Design review of a nanobody against a pentapeptide repeat protein

The site on this target, a pentapeptide repeat-containing protein from Gemmataceae, is a run of loops near the N-terminus in which acidic, basic and greasy side chains sit close together. A binder has to cover the nonpolar groups while accommodating both kinds of charge and the exposed backbone between them. All structures and outcomes here are computed, and none rests on a binding measurement.

Target sequence: MEPQNPRLDWRGTDLRGVNLQGVNLESADLRGADLRGVNMSRVNLRYADLRGASIQQANFQNANLYGAKMQGVEAQMTDFRGTDLRQANLAGAYLDGAMMSGPDIAKLLFQEAVRGNEVKEPSAPEYTKAREIER

Starting nanobody: QVQLVESGGGLVQAGGSLRLSCAASGSTSNIYEPGWYRQAPGKQRELVATIIDDDVILYADSVKGRFTISRDNAKNTVYLQMNSLKPEDTAVYYCRHQRLVGDDLEIYWGQGTQVTVSS

A model of the two together, with the target as the first chain:
């Protein structure tokens, strides 16, 4: 049997006030964790399980969420700019006010459409208003 | 199986110090990710300090600069040195280890030790 690296299990843990910038959390179990306002920039969360986690207002700039399970995450006002969300599952996620670049929004919507999911387009008032002004 | 025994808690005045110990016994050769967590009444259990990948140390911001996690692998023991204690540090403190057994992740918690900081 091939030994696996141990997975970190933070299910249901309050992680507010912990700076996780750049930490390797690949395959971590974060179901139900409280990450509100946490600095997660550049974090490695490839294949991590974030189902039902609270990530409101967290900073995920340039994080890697490739293949992450994110069903039902509370991601209102979360900063996803530069985040790799390819293959992440965002079914039922709450993304109101989340920040994403326009190309990242398009990738997310296409990815969820291929899965047959409906995802409300994240609103990033700063980006939307700036694009409207530029017209 | 792994058993974890916490010690070193108690009552202390604000500004004081305590050192918590968590001794592991049993099948201890592949224990990973030691950590200290705390839970005050009516609150979620929160991370206090942990060692990830044997060399990355994380602290909650509320304890940074005051608490130090360390380990003694010869004794299978992890420590939490707690300095400049405040009433808000009052909680039950739990040590935790995890272990990969085949494909299964096993999580071990101590029974908890009470820390009470009076003003």
């Amino acid at each position: 049997m091939e030994p696996q690296n141990p997975r970190l299990d933070w299910r249901g843990t309050d992680l507010r006030g912990v700076n996780l910038q750049g930490v390797n959390l690949e395959s971590a179990d974060l179901r139900g964790a409280d990450l509100r306002g946490v600095n997660m920039s550049r974090v490695n969360l490839r294949y991590a399980d974030l189902r039902g986690a609270s990530i409101q207002q967290a900073n995920f700039q340039n994080a890697n969420l490739y293949g992450a399970k994110m069903q039902g995450v509370e991601a209102q006002m979360t900063d996803f700019r530069g985040t790799d969300l390819r293959q992440a599952n965002l079914a039922g996620a709450y993304l109101d006010g989340a920040m994403m670049s326009g190309p990242d929004i398009a990738k997310l919507l296409f990815q969820e459409a291929v899965r047959g999911n409906e995802v409300k387009e994240p609103s990033a008032p700063e980006y939307t208003k700036a694009r409207e002004i530029e017209r | 199986q792994v058993q974890l025994v916490e010690s070193g808690g108690g009552l202390v005045q604000a500004g004081g110090s305590l050192r918590l110990s968590c001794a592991a016994s049993g099948s201890t050769s592949n224990i990973y990710e030691p950590g200290w967590y705390r839970q005050a009444p009516g609150k979620q259990r929160e991370l206090v300090a942990t060692i990830i990948d044997d060399d990355v140390i994380l602290y909650a911001d509320s304890v940074k600069g005051r608490f130090t996690i360390s380990r003694d692998n010869a004794k299978n023991t992890v420590y939490l040195q707690m300095n400049s204690l405040k009433p808000e540090d009052t909680a039950v403190y739990y040590c935790r280890h995890q272990r990969l057994v085949g494909d299964d992740l096993e999580i071990y918690w101590g029974q908890g030790t009470q820390v009470t900081v009076s003003s």

Numbering is sequential along each chain and follows no antibody scheme. In the starting model, the binder's framework meets the target from Trp10 to Val18, while its CDR loops reach the stretch from Gln4 to Trp10. Each variant is built on the best design so far and compared with it.

The first variant is Y32F+I52A. The binder's Tyr32, in CDR1, rests on target Pro6, and its Ile52, in CDR2, lies against target Leu8 and Trp10. With Y32F+I52A, the binder is expected to bind less tightly, and no reliable pose emerges. Alanine probably covers less of those greasy side chains, though the missing tyrosine hydroxyl could also matter.

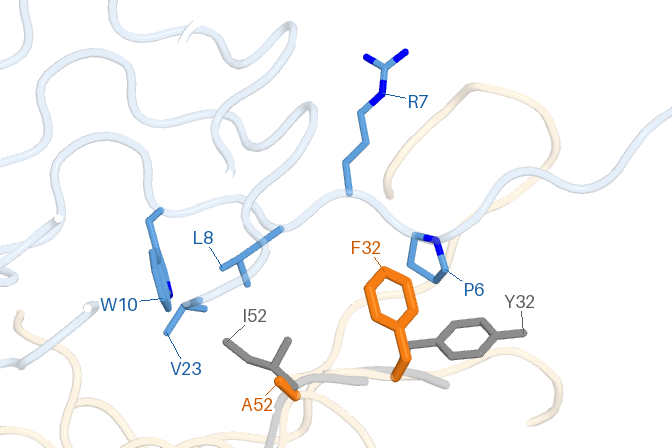
Y32F+I52A laid onto the earlier pose near target Pro6, Leu8 and Trp10, with old side chains gray, new ones orange and target residues blue. The close-ups each come from a single predicted structure, whose polar contacts are dashed; the text counts only contacts that most of the models share.

D103R+I107D alters CDR3, where Asp103 has no lasting contact and Ile107 touches target Asp9. Introduced into the binder, the pair gives a predicted affinity that is compromised. The model cannot place this variant with confidence. A carboxylate beside target Asp9 would be repelled, which is a plausible cause, although the charge reversal at 103 is not tested separately.

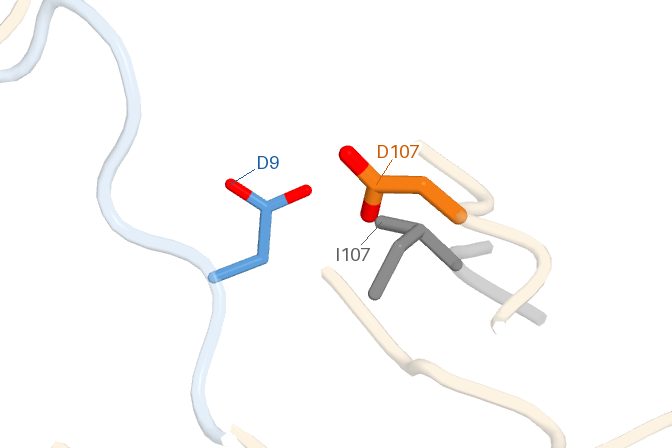
I107D beside target Asp9.

In S29L+L100R, the CDR1 residue Ser29 makes no steady contact, and Leu100 of CDR3 leans on target Gln4. Here is the call: predicted binding is sharply up, and both changes are carried forward. Leu29 stays off the target, while Arg100 sits near the like charge of target Arg7. The binder's Asp53 gains a salt bridge to that arginine, but Tyr32 leaves target Pro6 and Gln98 loses its hydrogen bond to the target Arg7 backbone. The loops may have resettled, yet these contacts do not readily explain so large a gain.

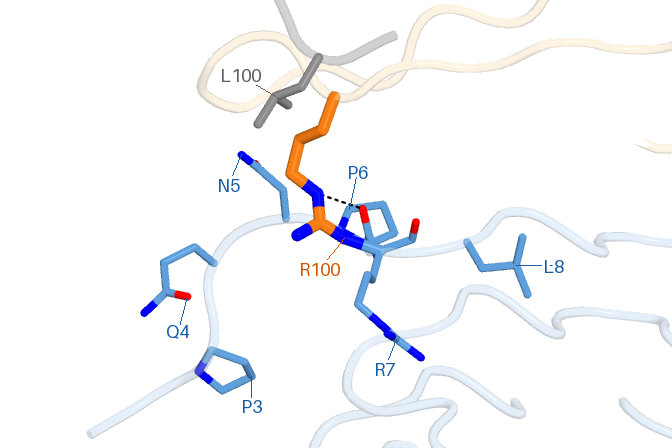
L100R beside the target stretch from Pro3 to Leu8.

Y32P+Q98F replaces Tyr32, which now only grazes target Arg7, and Gln98, which lies against target Leu8. Carrying these changes, the binder is predicted to bind far worse than the best design so far. There is no dependable pose to inspect. Proline may distort CDR1, or phenylalanine may be too bulky for the place glutamine occupies.

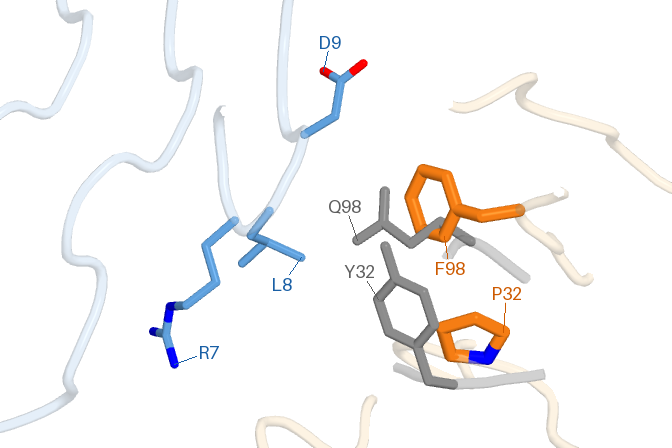
Y32P+Q98F laid onto the earlier pose near target Arg7, Leu8 and Asp9.

E33L+D103S removes two of the binder's acids, Glu33 against target Leu8 and Asp103 against target Asn5. With this pair, binding is expected to be much less tight, and the placement becomes uncertain. Leucine might seem a natural partner for another leucine, but the lost negative charges may have helped the binder approach a segment that carries target Arg7.

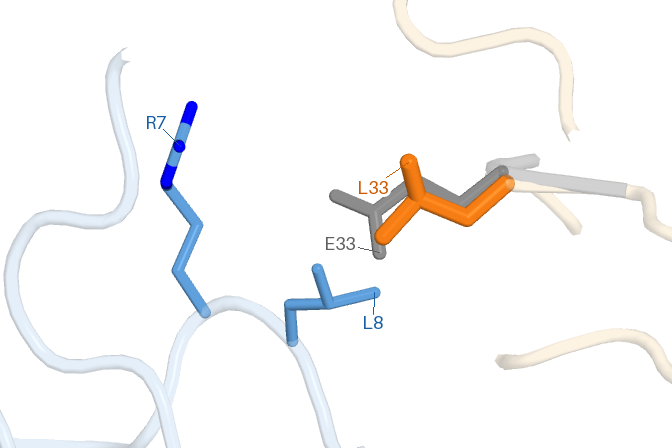
E33L laid onto the earlier pose beside target Arg7 and Leu8.

P34A changes a CDR1 proline that has no steady contact with the target. It gives a modelled affinity that is improved, and it is kept. Ala34 makes no contact either, and the binder loses both the Asp53 salt bridge to target Arg7 and the Leu47 contact with target Trp10. The contacts therefore do not explain the gain. Alanine restores a backbone NH and relaxes proline's constraint, which may suit the strand leaving CDR1.

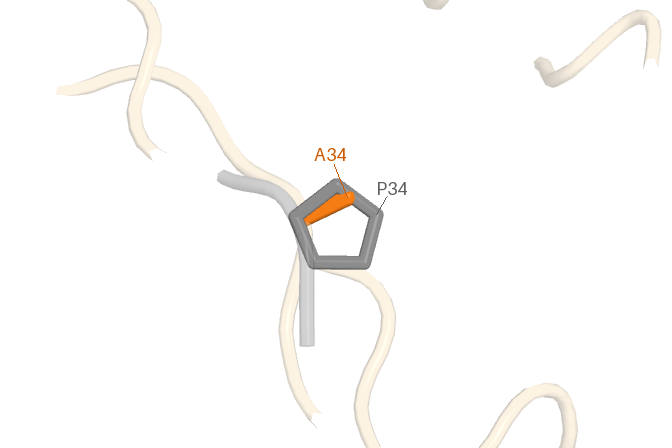
P34A, with no target residue close enough to be drawn.

R100L+L105A returns to CDR3, where Arg100 now has no stable partner and Leu105 lies along target Arg7, Leu8 and Asp9. The computed call is that binding is down. Leu100 just brushes target Pro6 and Arg7, and Ala105 only skims Pro6, although the binder's Gln98 regains its bond to the target Arg7 backbone. A methyl group probably cannot replace the surface that leucine supplies at 105.

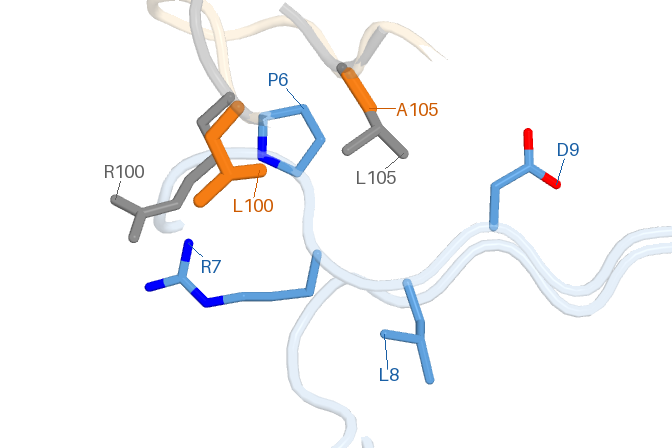
R100L+L105A beside target Pro6, Arg7, Leu8 and Asp9.

Y59T+I107Y changes Tyr59 of CDR2, in faint contact with target Gly17 and Val18, and Ile107, against target Asp9. Carrying both, the binder is predicted to bind worse than the best design so far. Thr59 still grazes target Gly17, and Tyr107 still meets Asp9. The binder's Leu58 reaches target Leu20 and Gln98 bonds to the target Arg7 backbone, but Leu105 comes off target Leu8. The larger ring at 107 may displace that nearby leucine, though the smaller residue at 59 could share the blame.

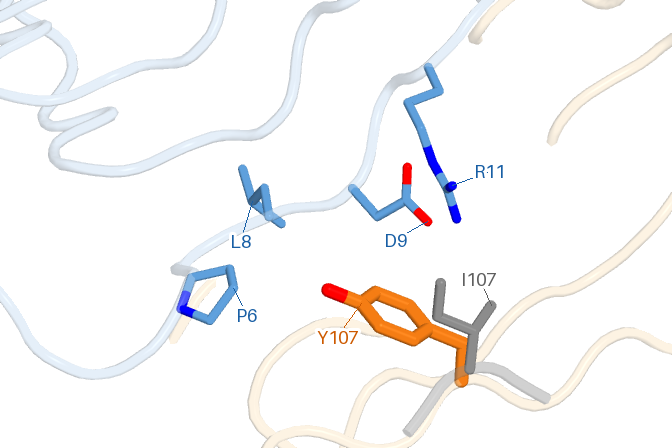
I107Y near target Pro6, Leu8, Asp9 and Arg11.

R100L is then tried alone, again replacing an arginine with no lasting contact. With R100L, the binder is expected to bind about as tightly, and Arg100 stays. Leu100 settles against target Arg7, while the binder's Tyr32 loses touch with target Leu8. This points to L105A as the costly half of R100L+L105A. It also cautions against crediting arginine alone for the gain from S29L+L100R.

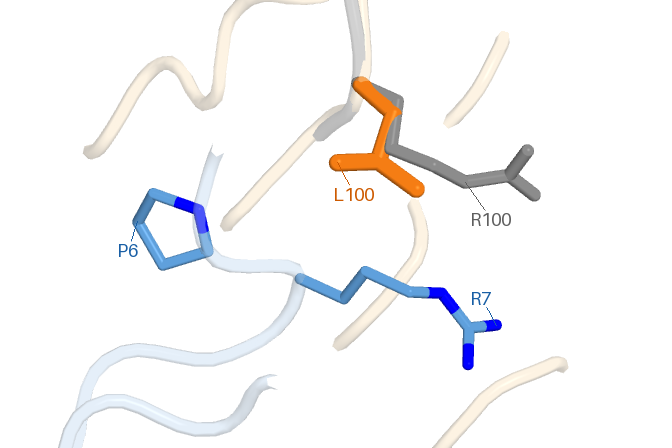
R100L beside target Pro6 and Arg7.

T50L+I107N replaces Thr50 of CDR2, at the edge of target Trp10, and Ile107, against target Asp9. The pair gives a predicted affinity that is severely compromised, with no trustworthy pose. Leucine may crowd the tryptophan, and asparagine offers less nonpolar surface than isoleucine without adding a complementary charge. Either could be responsible.

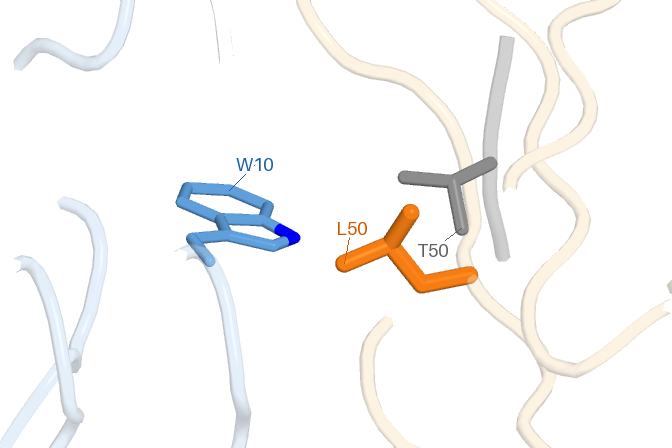
T50L beside target Trp10.

L58F enlarges a CDR2 leucine that sits against target Trp10. Here the prediction is that binding is steeply down, and the model finds no convincing arrangement of the complex. As a single change, it implicates position 58 directly. The likely reason is shape, since a rigid aromatic ring may not fit beside the tryptophan where a branched aliphatic chain does.

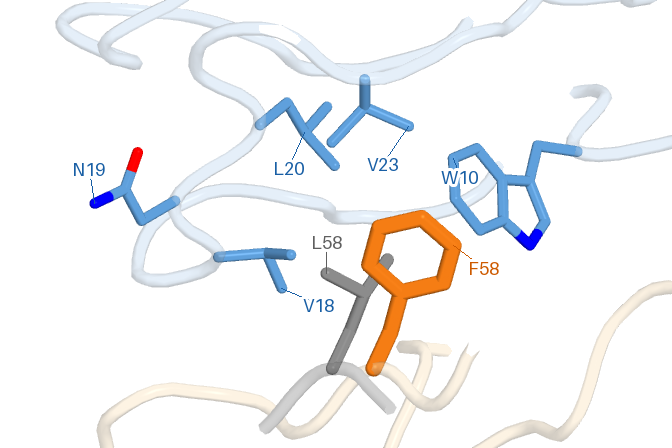
L58F among target Trp10, Val18, Asn19, Leu20 and Val23.

Y59F+I107K revisits Tyr59, lightly touching target Gly17 and Val18, and Ile107, against target Asp9. Carrying this pair, the binder is predicted to bind better than the best design so far, and both changes are carried forward. Phe59 keeps the same light contacts. Lys107 still lies against target Asp9 and adds a salt bridge to it, despite the nearby positive charge of target Arg11. The binder's Arg96 also forms a salt bridge with Asp9, and Arg100 bonds to the target Pro6 backbone, while Gln98 leaves target Leu8. Charge pairing around the aspartate is the likeliest explanation, although neither change is tested alone.

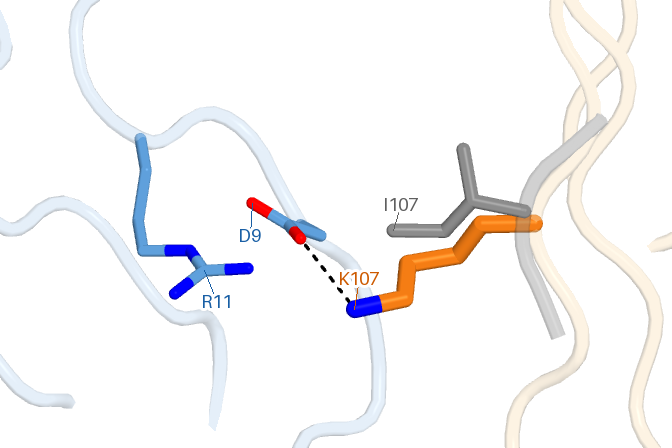
I107K beside target Asp9 and Arg11.

R100Y+L105I replaces Arg100, hydrogen bonded to the target Pro6 backbone, and Leu105, which now spans target Pro6 through Asp9. With these changes, the binder is expected to bind far less tightly. Tyr100 rests on target Pro6 without the bond, and Ile105 reaches only Arg7. The binder's Tyr32 gains contacts with target Pro6 and the Arg7 backbone, but three others go: Ile52 with target Trp10, the Arg96 salt bridge to target Asp9, and the Asp103 backbone bond to target Asn5. Isoleucine's branch near the backbone, or the tyrosine ring, may shift the whole loop.

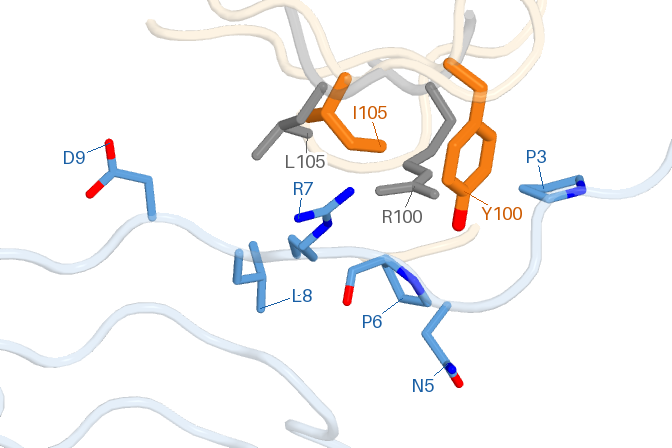
R100Y+L105I along target Asn5 through Asp9, with Pro3 also drawn.

R96S+Q98M changes two CDR3 residues that both hydrogen bond to the backbone of target Asp9, with Arg96 also pairing with its carboxylate. The modelled affinity is compromised. Ser96 has no steady contact, and Met98 lies against target Leu8 and Asp9 without a hydrogen bond. The binder's Lys107 picks up a bond to the Asp9 backbone and Leu47 returns to target Trp10, but Arg100 loses its bond to target Pro6. Nonpolar contact seems a poor trade for the polar network around the aspartate.

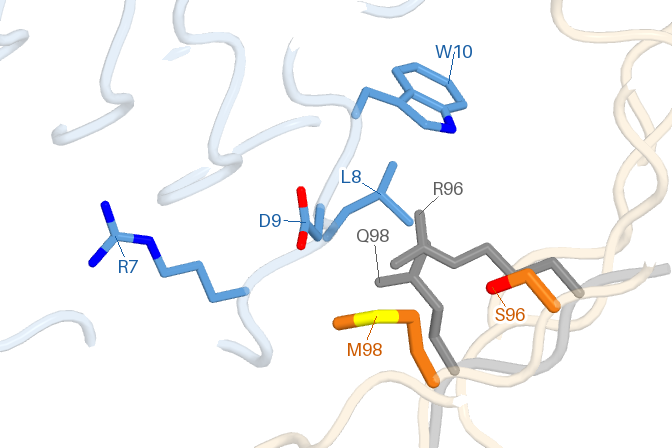
R96S+Q98M near target Arg7, Leu8, Asp9 and Trp10.

R96H changes only the arginine that holds target Asp9 by both backbone and side chain. The call is that predicted binding is down. His96 makes no lasting contact, and no other contact is gained or lost. Histidine is shorter and mostly neutral, so, like serine, it probably lacks the reach and charge this position needs.

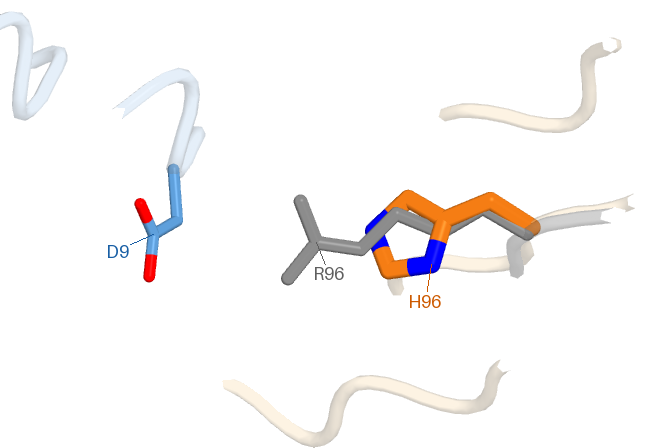
R96H beside target Asp9.

D53G+D104Y replaces Asp53 of CDR2, now without a steady partner, and Asp104 of CDR3, which grazes target Asn5. Carrying these changes, the binder is predicted to bind far worse than the best design so far. Neither new residue holds the target. The binder's Tyr32 leaves target Arg7, Arg96 loses its salt bridge to target Asp9, and Arg100 touches target Pro6 without bonding to it. The aspartates may act indirectly, through loop shape or overall charge.

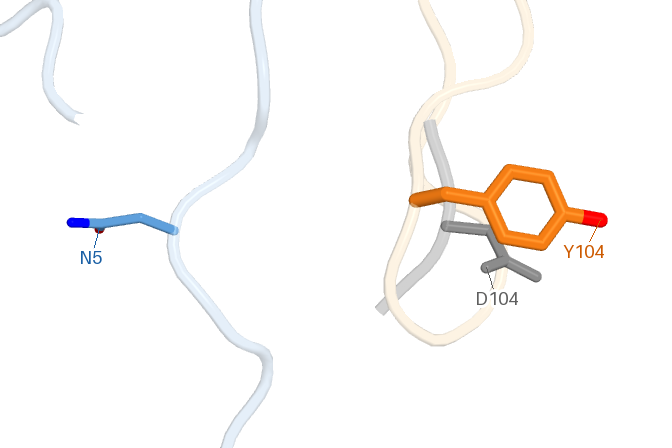
D104Y near target Asn5.

D103S+D104F changes Asp103, whose backbone hydrogen bonds to target Asn5, and Asp104, which just brushes the same residue. With this pair, the binder is expected to bind less tightly. Both new residues only skim target Asn5, and the binder's Arg96 again loses its salt bridge to target Asp9. Serine has the same backbone as aspartate, so the lost hydrogen bond suggests that the loop has moved.

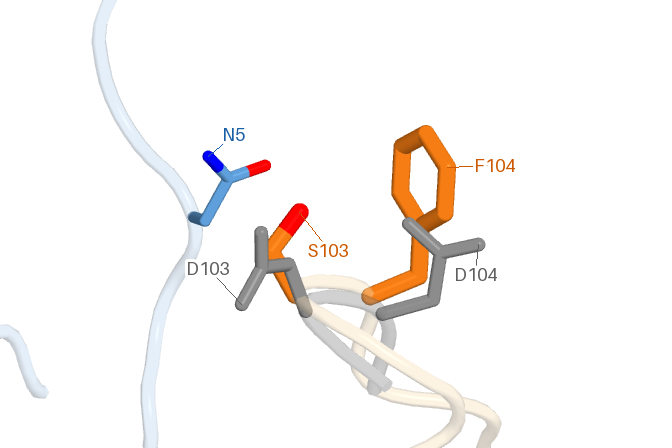
D103S+D104F near target Asn5.

The best design overall carries S29L+P34A+Y59F+L100R+I107K. It has a confidently modelled interface and is predicted to bind far better than the starting nanobody.

Final sequence: QVQLVESGGGLVQAGGSLRLSCAASGSTLNIYEAGWYRQAPGKQRELVATIIDDDVILFADSVKGRFTISRDNAKNTVYLQMNSLKPEDTAVYYCRHQRRVGDDLEKYWGQGTQVTVSS

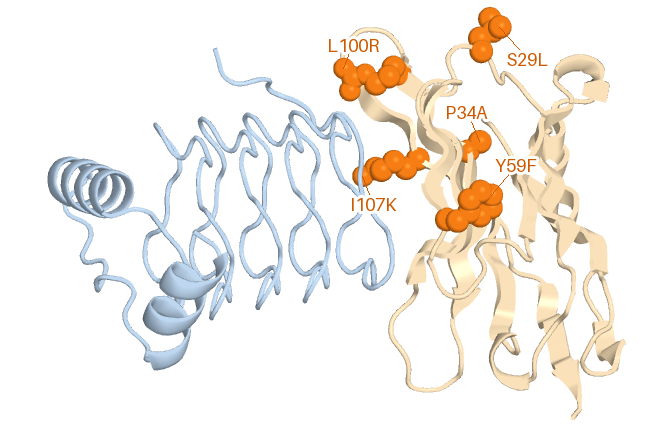
The whole final complex, with the target pale blue, the binder pale orange and side chains that differ from the start as orange spheres.

The predictions favor a binder that surrounds target Asp9 with long positive side chains and hydrogen bond donors: Arg96, Lys107 and Gln98, with the firmest evidence for Arg96. They favor leucine at binder position 105, lying along target Pro6 through Asp9, and moderately sized aliphatic residues near target Trp10, namely Ile52 and Leu58. Alanine is preferred to proline at 34, while 100 accepted either arginine or leucine when tested alone. The binder's framework supplies the rest, with Tyr37 bonding to target Trp10, Gln44 to the target Gly12 backbone, Arg45 and Leu47 pairing with the target Asp14 backbone, and Asp61 with that of target Gly17. Those positions were never varied.

The predictions argue against phenylalanine at binder position 58, a short or uncharged residue at 96, and trimming Leu105. More tentatively, because the changes came in pairs, they discourage an acid at 107, proline at 32 and removal of the binder's acids at 33, 53, 103 and 104, even where those residues scarcely meet the target.